# Designing a Minibinder Against Hfq

The target is the RNA-binding protein Hfq from an unclassified Armatimonadota bacterium.

Target sequence: MSKSQMNLQDAFLNCVRKDNVGVVLYMLNGNQLRGMVKGFDNFTLVLETAGKLQLVYKHAVASILPVKHLGNIFTRPAGNNAKEDES

The site spans a helix carrying Leu8, Gln9 and Phe12, strands and turns from Tyr26 to Arg34 and Val61 to Pro66, and a loop from Val67 to Phe74. The binder has 90 residues and three helices.

Starting binder sequence: DSDEAELEEIVEEIEEEMEAFFEKLLKRLEKNPGEEAREEMQQDQMEFLMKLYEKVDENEDEEFADRVIERMIEIFDKFWKKFRKKVFGR

The predicted pose of the binder on its target:
Amino acid sequence: MSKSQMNLQDAFLNCVRKDNVGVVLYMLNGNQLRGMVKGFDNFTLVLETAGKLQLVYKHAVASILPVKHLGNIFTRPAGNNAKEDES
Amino acid sequence: DSDEAELEEIVEEIEEEMEAFFEKLLKRLEKNPGEEAREEMQQDQMEFLMKLYEKVDENEDEEFADRVIERMIEIFDKFWKKFRKKVFGR
Repeated sequence: MSKSQMNLQDAFLNCVRKDNVGVVLYMLNGNQLRGMVKGFDNFTLVLETAGKLQLVYKHAVASILPVKHLGNIFTRPAGNNAKEDES
Repeated sequence: DSDEAELEEIVEEIEEEMEAFFEKLLKRLEKNPGEEAREEMQQDQMEFLMKLYEKVDENEDEEFADRVIERMIEIFDKFWKKFRKKVFGR
């Protein structure tokens, strides 16, 4: 159970980052942040808003929503998401 | 019609989930639960979102999916405004 939950959170964040889908962060202090996820790890994410980057601790976030439908997050096999060889 | 009925059903599910989440959040502020309780609450919400996206993907209509997301953000904004006023007076 917990392993699948960790993968789902990472899949969500990776999807919004790769597809440049904006997010709304509903913060525990009552604030809302809107922006683009530029990166993340187990404890933090980097949010870009109006060209400014800020570090957000996941423990301070109550909810994260995409501003557009993400499509088939759970139907993307790892091989299909591999970088194309056109580098 | 069929899409309107499905959308309304989804909206009700989102509202129920947010009400439950809001109650848990307020109780957390009063009881100071540990980090594990907070992580579990966030995991439960991600599981809800996962099931929601699967249901929406079955419709195979991108415009429908976008409408669901718009309604969900409206609901979350509404509840977060209430949370902010109740907890911080703003």

All structures and binding outcomes here are computed rather than measured. Each design alters the template, meaning the best binder so far. Changed residues belong to the binder, and the partners they touch belong to Hfq.

## 1. Gln42Arg and Met72Val

Gln42, in helix 2, hydrogen-bonds to the backbone of Lys58 and Val61. Met72, in helix 3, rests on Leu65. Does the Gln42Arg/Met72Val design lose predicted affinity?

Result: No, it gains predicted affinity and becomes the template. Arg42 lies against Gln9, Val72 has no stable partner, and binder Met41 and Phe48 now reach Leu28 and Leu65, respectively. This nonpolar packing may outweigh the lost hydrogen bonds, but neither change can be credited alone.

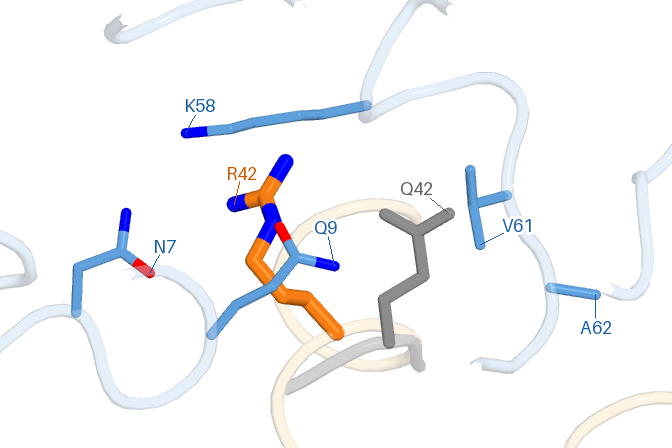
Gln42Arg near Gln9, Lys58 and Val61, with the old side chain gray, the new one orange and target residues blue. Here and below, any dashes link polar atoms that lie close in one sampled model; only those that persist from model to model count as bonds in the text.

## 2. Met46Ala and Asp66Val

Met46, in helix 2, touches Leu8 and Gln9. Asp66, in helix 3, hydrogen-bonds to the backbone and side chain of His69. Is Met46Ala with Asp66Val harmful or helpful?

Result: Very harmful, the prediction suggests. No reliable bound arrangement emerges, so new contacts cannot be assigned. Alanine probably covers too little of the target helix, and valine's side chain cannot hydrogen-bond.

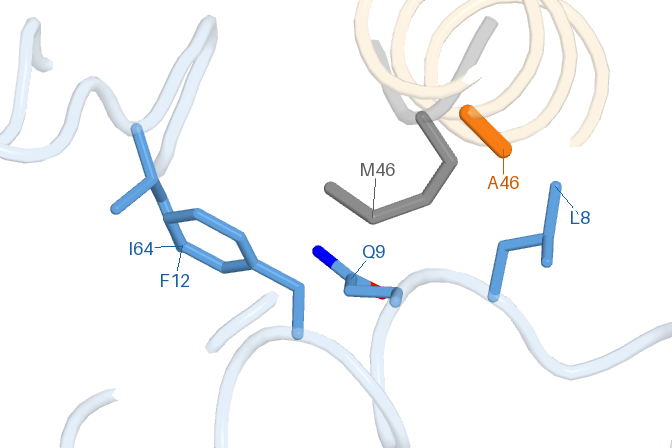
Met46Ala beside target Leu8, Gln9, Phe12 and Ile64.

## 3. Glu39Gln and Asp66Arg

Glu39, in helix 2, has no lasting contact, while Asp66 holds His69. Which direction does binding move with Glu39Gln and Asp66Arg?

Result: Sharply downward in the model. Gln39 gains a backbone hydrogen bond to Gln9, but Arg66 lets go of His69. Replacing a short hydrogen-bond acceptor with a long, positive donor plausibly suits this loop poorly.

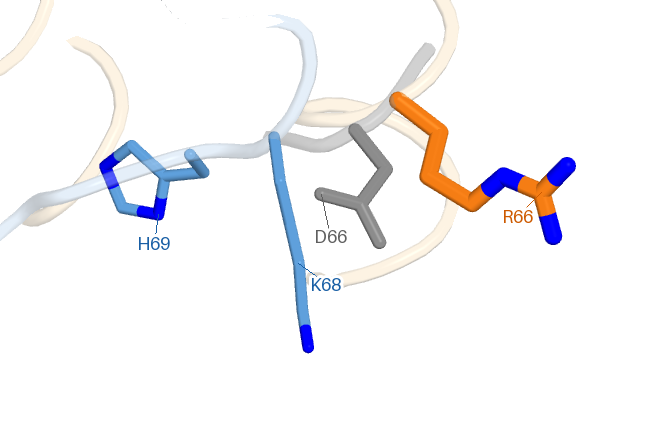
Asp66Arg beside target Lys68 and His69.

## 4. Glu39Tyr and Phe76Val

Phe76, in helix 3, sits against Tyr26, Ser63 and Leu65, while Glu39 lacks a steady partner. Is this a worse binder than the template after Glu39Tyr and Phe76Val?

Result: Yes, it is predicted to bind far worse. Tyr39 finds no partner either, and Val76 keeps Tyr26 and Leu65 but misses Ser63. Valine is probably too small to cover this strand surface.

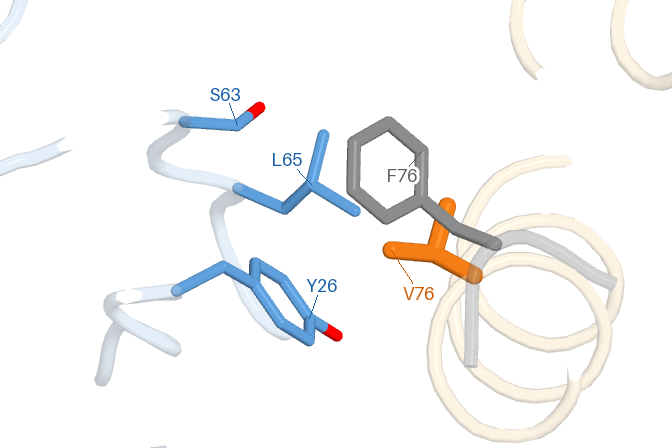
Phe76Val against target Tyr26, Ser63 and Leu65.

## 5. Arg42Lys and Phe76Arg

Arg42 leans on Gln9, and Phe76 covers Tyr26, Ser63 and Leu65. Do Arg42Lys and Phe76Arg leave binding better or worse than the template's?

Result: Much worse, as modelled. Lys42 only grazes Gln9. Arg76 still meets Tyr26 and Leu65 and hydrogen-bonds to Ser63, but that bond may not repay the cost of placing a charge on a largely nonpolar patch.

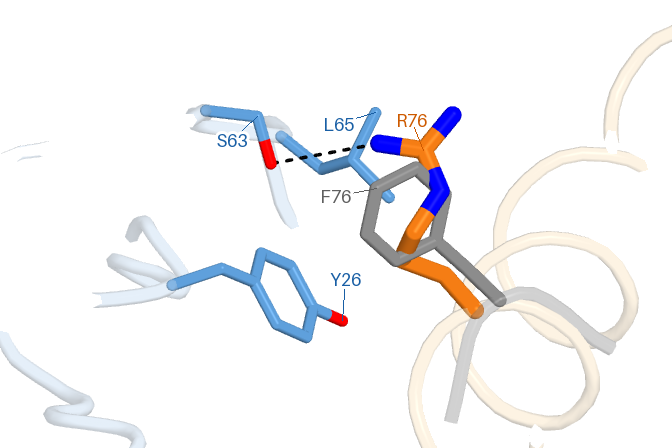
Phe76Arg against target Tyr26, Ser63 and Leu65.

## 6. Phe48Ser and Phe76Trp

Phe48, in helix 2, shares Leu65 with Phe76, which also touches Tyr26 and Ser63. Would you keep the Phe48Ser/Phe76Trp design or drop it?

Result: Drop it; predicted binding suffers. Trp76 retains the same partners, whereas Ser48 loses Leu65. That missing hydrophobic contact is a likely cause, though tryptophan's bulk could contribute.

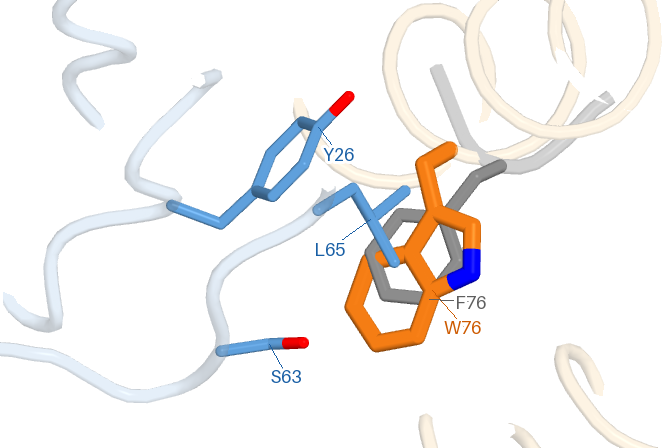
Phe76Trp against target Tyr26, Ser63 and Leu65.

## 7. Phe21Asp and Gln45Met

Phe21, in helix 1, and Gln45, in helix 2, both touch Ser63. Does the Phe21Asp/Gln45Met design lose predicted affinity?

Result: Yes, much predicted affinity is lost. Met45 stays on Ser63, but Asp21 disengages. A carboxylate in place of an aromatic ring may also disturb packing among the binder's own helices.

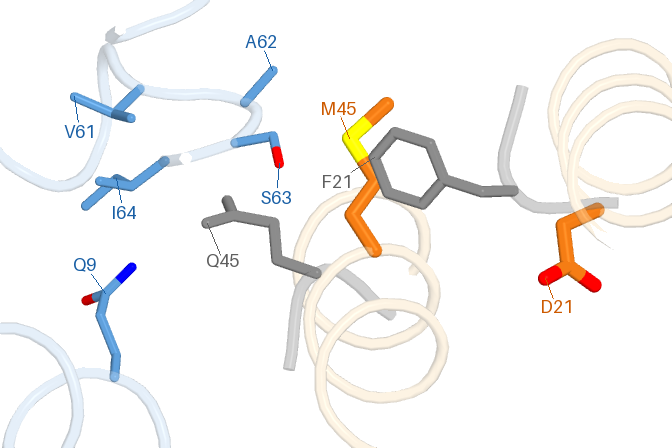
Gln45Met and Phe21Asp with target Gln9 and Val61 through Ile64.

## 8. Asp57Tyr and Asp66Asn

Asp57, late in helix 2, only brushes Asn72, while Asp66 hydrogen-bonds to His69. Is Asp57Tyr with Asp66Asn harmful or helpful?

Result: Helpful, by prediction, and this design becomes the template. Tyr57 nestles against Phe12, Pro66, Lys68 and Leu70 and hydrogen-bonds to the Pro66 backbone, while its own backbone bonds to those of Leu70 and Gly71. Asn66 keeps the His69 backbone bond, and binder Tyr53 gains Phe12 and Ile73. The new ring appears to bridge the target's helix and loop, although the two changes are not tested separately.

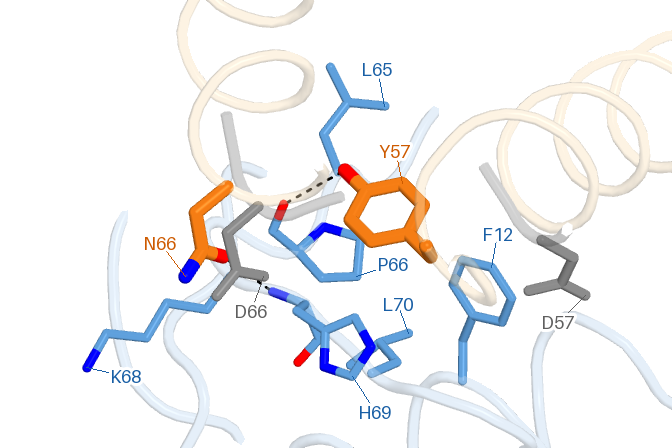
Asp57Tyr and Asp66Asn near target Phe12, Pro66, His69 and Leu70, with the old binder overlaid on the new pose.

## 9. Glu62Arg and Arg90Tyr

Glu62, in helix 3, rests on His69, and the terminal Arg90 skims Asn29 and Asn31. Which direction does binding move with Glu62Arg and Arg90Tyr?

Result: Downward, in the prediction. Arg62 still meets His69 and Tyr90 skims Asn29, so the changed residues' contacts explain little. The cost may be indirect, since binder Tyr53 and Tyr57 both lose Phe12.

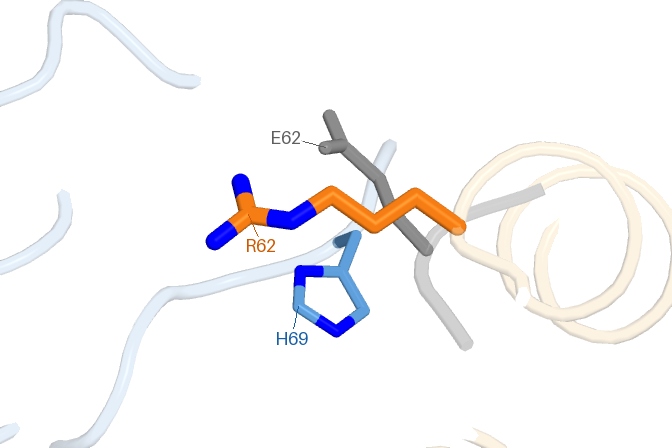
Glu62Arg beside target His69.

## 10. Glu47Met and Lys82Glu

Neither Glu47, in helix 2, nor Lys82, in helix 3, touches Hfq consistently. Is this a worse binder than the template after Glu47Met and Lys82Glu?

Result: Yes, it is expected to bind worse. Neither new residue engages the target, yet binder Tyr57 trades Phe12 and Pro66 for packing against Gly71 and Asn72. That may account for the loss, but the contacts do not show why it happens.

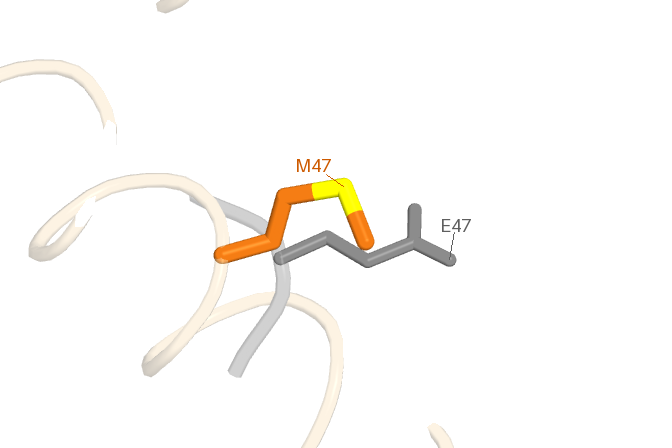
Glu47Met, with no target residue near enough to draw.

## 11. Leu49Ile and Glu62Ser

Leu49, in helix 2, fits among Leu8, Gln9, Phe12 and Ile64, while Glu62 touches His69. Do Leu49Ile and Glu62Ser leave binding better or worse than the template's?

Result: Far worse, as computed. The binder shifts on Hfq, Ile49 lands on Leu65 and Pro66, and Ser62 loses His69. Isoleucine branches closer to the backbone than leucine and may not fit the same hydrophobic cluster.

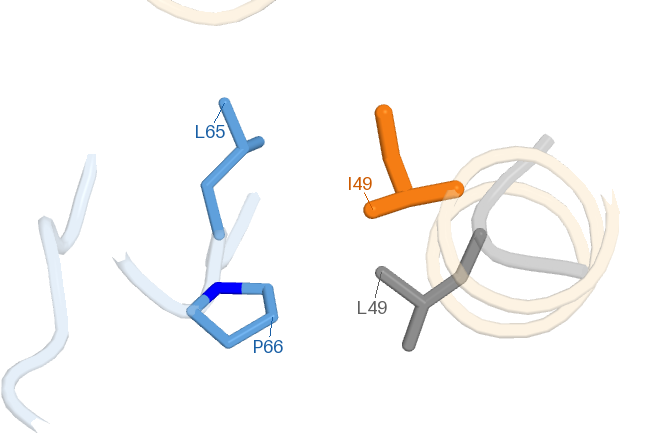
Leu49Ile near target Leu65 and Pro66, with the old binder overlaid on the new pose.

## 12. Ile69Glu and Phe76Ile

Ile69, in helix 3, lies along Val67 and Lys68, and Phe76 covers Tyr26, Ser63 and Leu65. Would you keep the Ile69Glu/Phe76Ile design or drop it?

Result: Drop it; predicted binding suffers badly. The complex is too uncertain to read contacts from. Adding a charge and removing a ring probably spoil the hydrophobic face of helix 3.

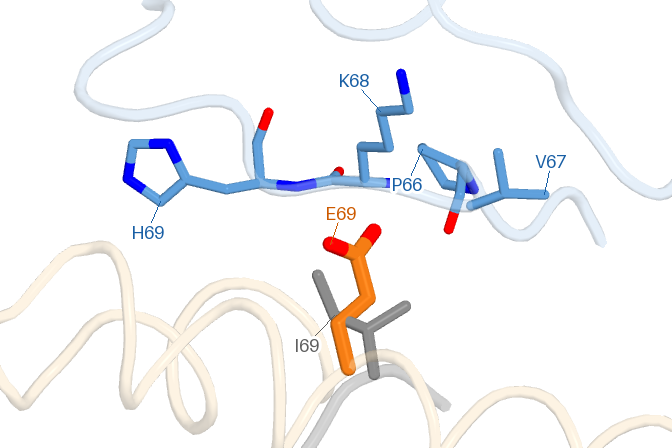
Ile69Glu near target Pro66 through His69, with the variant overlaid on the template's pose.

## 13. Leu49Ile and Tyr57Asp

Leu49 sits in the cluster around Phe12, and Tyr57 links Phe12 and Pro66 with the target loop. Does the Leu49Ile/Tyr57Asp design lose predicted affinity?

Result: Yes, modelled affinity is lost. Ile49 touches Phe12 and Leu65. Asp57 hydrogen-bonds to His69 but lacks the ring's packing, and binder Tyr53 loses Phe12 and Phe74. This fits a useful role for Tyr57, though isoleucine may share the blame.

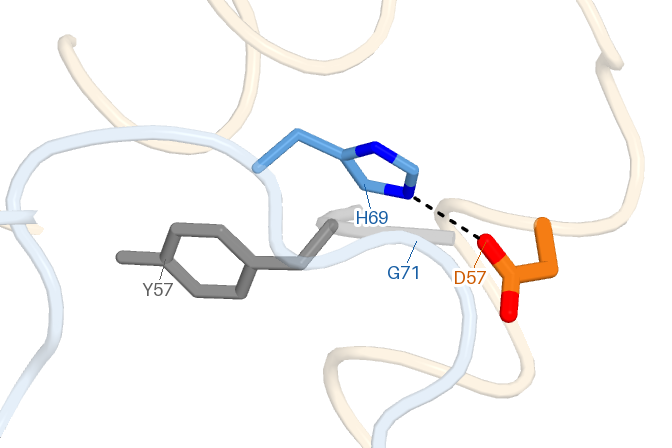
Tyr57Asp near target His69 and Gly71, with the old binder overlaid on the new pose.

## 14. Glu58Ser and Asp77Met

Glu58, ending helix 2, lightly touches His69, Gly71 and Asn72. Asp77, in helix 3, hydrogen-bonds to Tyr26 and Gln32 and forms a salt bridge with Arg34. Is Glu58Ser with Asp77Met harmful or helpful?

Result: Harmful, according to the model. Ser58 stays at the fringe, and Met77 merely rests on Gln32. The likely cost is the polar network, which methionine cannot reproduce.

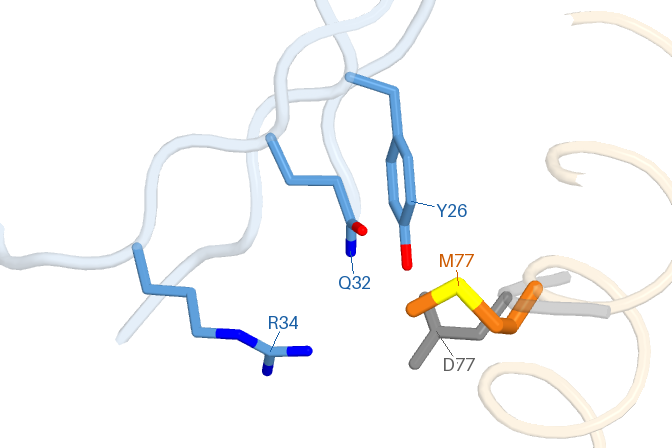
Asp77Met beside target Tyr26, Gln32 and Arg34.

## 15. Leu25Lys and Asn66Thr

Leu25, in helix 1, grazes Leu28 and Ala62, while Asn66 bonds to the His69 backbone. Which direction does binding move with Leu25Lys and Asn66Thr?

Result: Steeply downward, by prediction. Neither new residue holds a contact, and the binder changes position. Threonine may be too short to reach the loop, and lysine may unsettle the helical bundle.

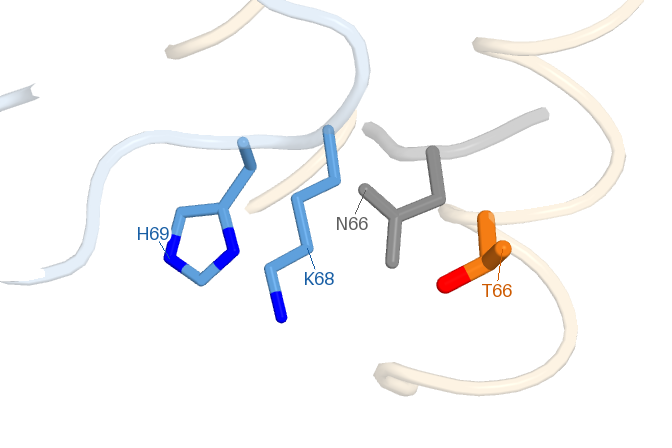
Asn66Thr beside target Lys68 and His69.

## 16. Leu49Ile and Arg90Glu

Leu49 contacts Leu8, Gln9, Phe12 and Ile64, whereas Arg90 only brushes Asn29 and Asn31. Is this a worse binder than the template after Leu49Ile and Arg90Glu?

Result: Yes, its computed binding is far worse. The binder shifts, leaving Ile49 on Leu65 alone and Glu90 without a stable partner. Every design containing Leu49Ile loses ground, which suggests that leucine's shape matters, although that change never appears alone.

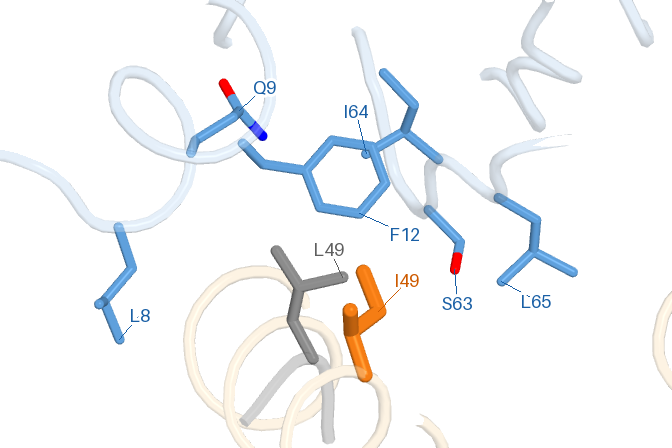
Leu49Ile with target Leu8, Gln9, Phe12, Ile64 and Leu65.

## What the predictions favor

The best binder is design 8, carrying Gln42Arg, Asp57Tyr, Asp66Asn and Met72Val. It is predicted to bind far better than the starting binder, with a confidently modelled interface.

Final sequence: DSDEAELEEIVEEIEEEMEAFFEKLLKRLEKNPGEEAREEMRQDQMEFLMKLYEKVYENEDEEFANRVIERVIEIFDKFWKKFRKKVFGR

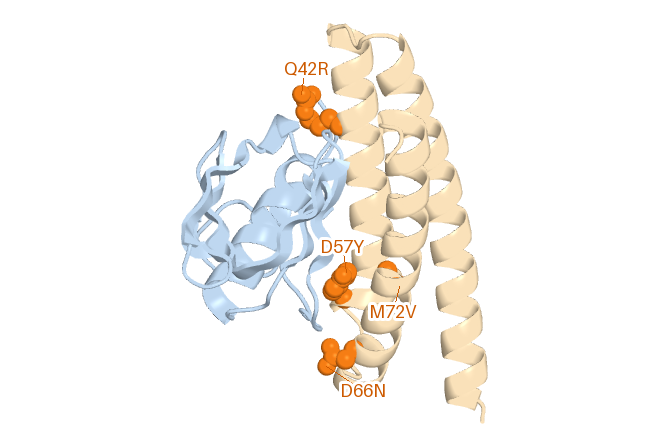
The final complex, with Hfq pale blue, the binder pale orange and side chains that differ from the start as orange spheres.

Helices 2 and 3 carry the interface. Because changes come in pairs, preferences at single positions are inferences. On helix 2, the predictions favor nonpolar Met46, Leu49 and Met50 against the target helix, and aromatic Tyr53 and Tyr57, which pack against Phe12 and hydrogen-bond to the target backbone. Binder Gln45 adds bonds to the backbone of Val61 and Ala62.

On helix 3, they favor asparagine or aspartate at position 66 for the His69 backbone, hydrophobic Ile69 and Ile73 against Val67, a phenylalanine at 76 across Tyr26, Ser63 and Leu65, and an acidic residue at 77 facing Arg34. Binder Trp80 and Phe88 cover the region around Gly30, though no alternatives are tried there.

The predictions argue against isoleucine at binder position 49, small replacements at 46, 57 or 76, and charges at the nonpolar positions 21, 25, 69 and 76. They also disfavor giving up the hydrogen bonds at 66 or 77, and suggest caution even with surface residues that never touch Hfq.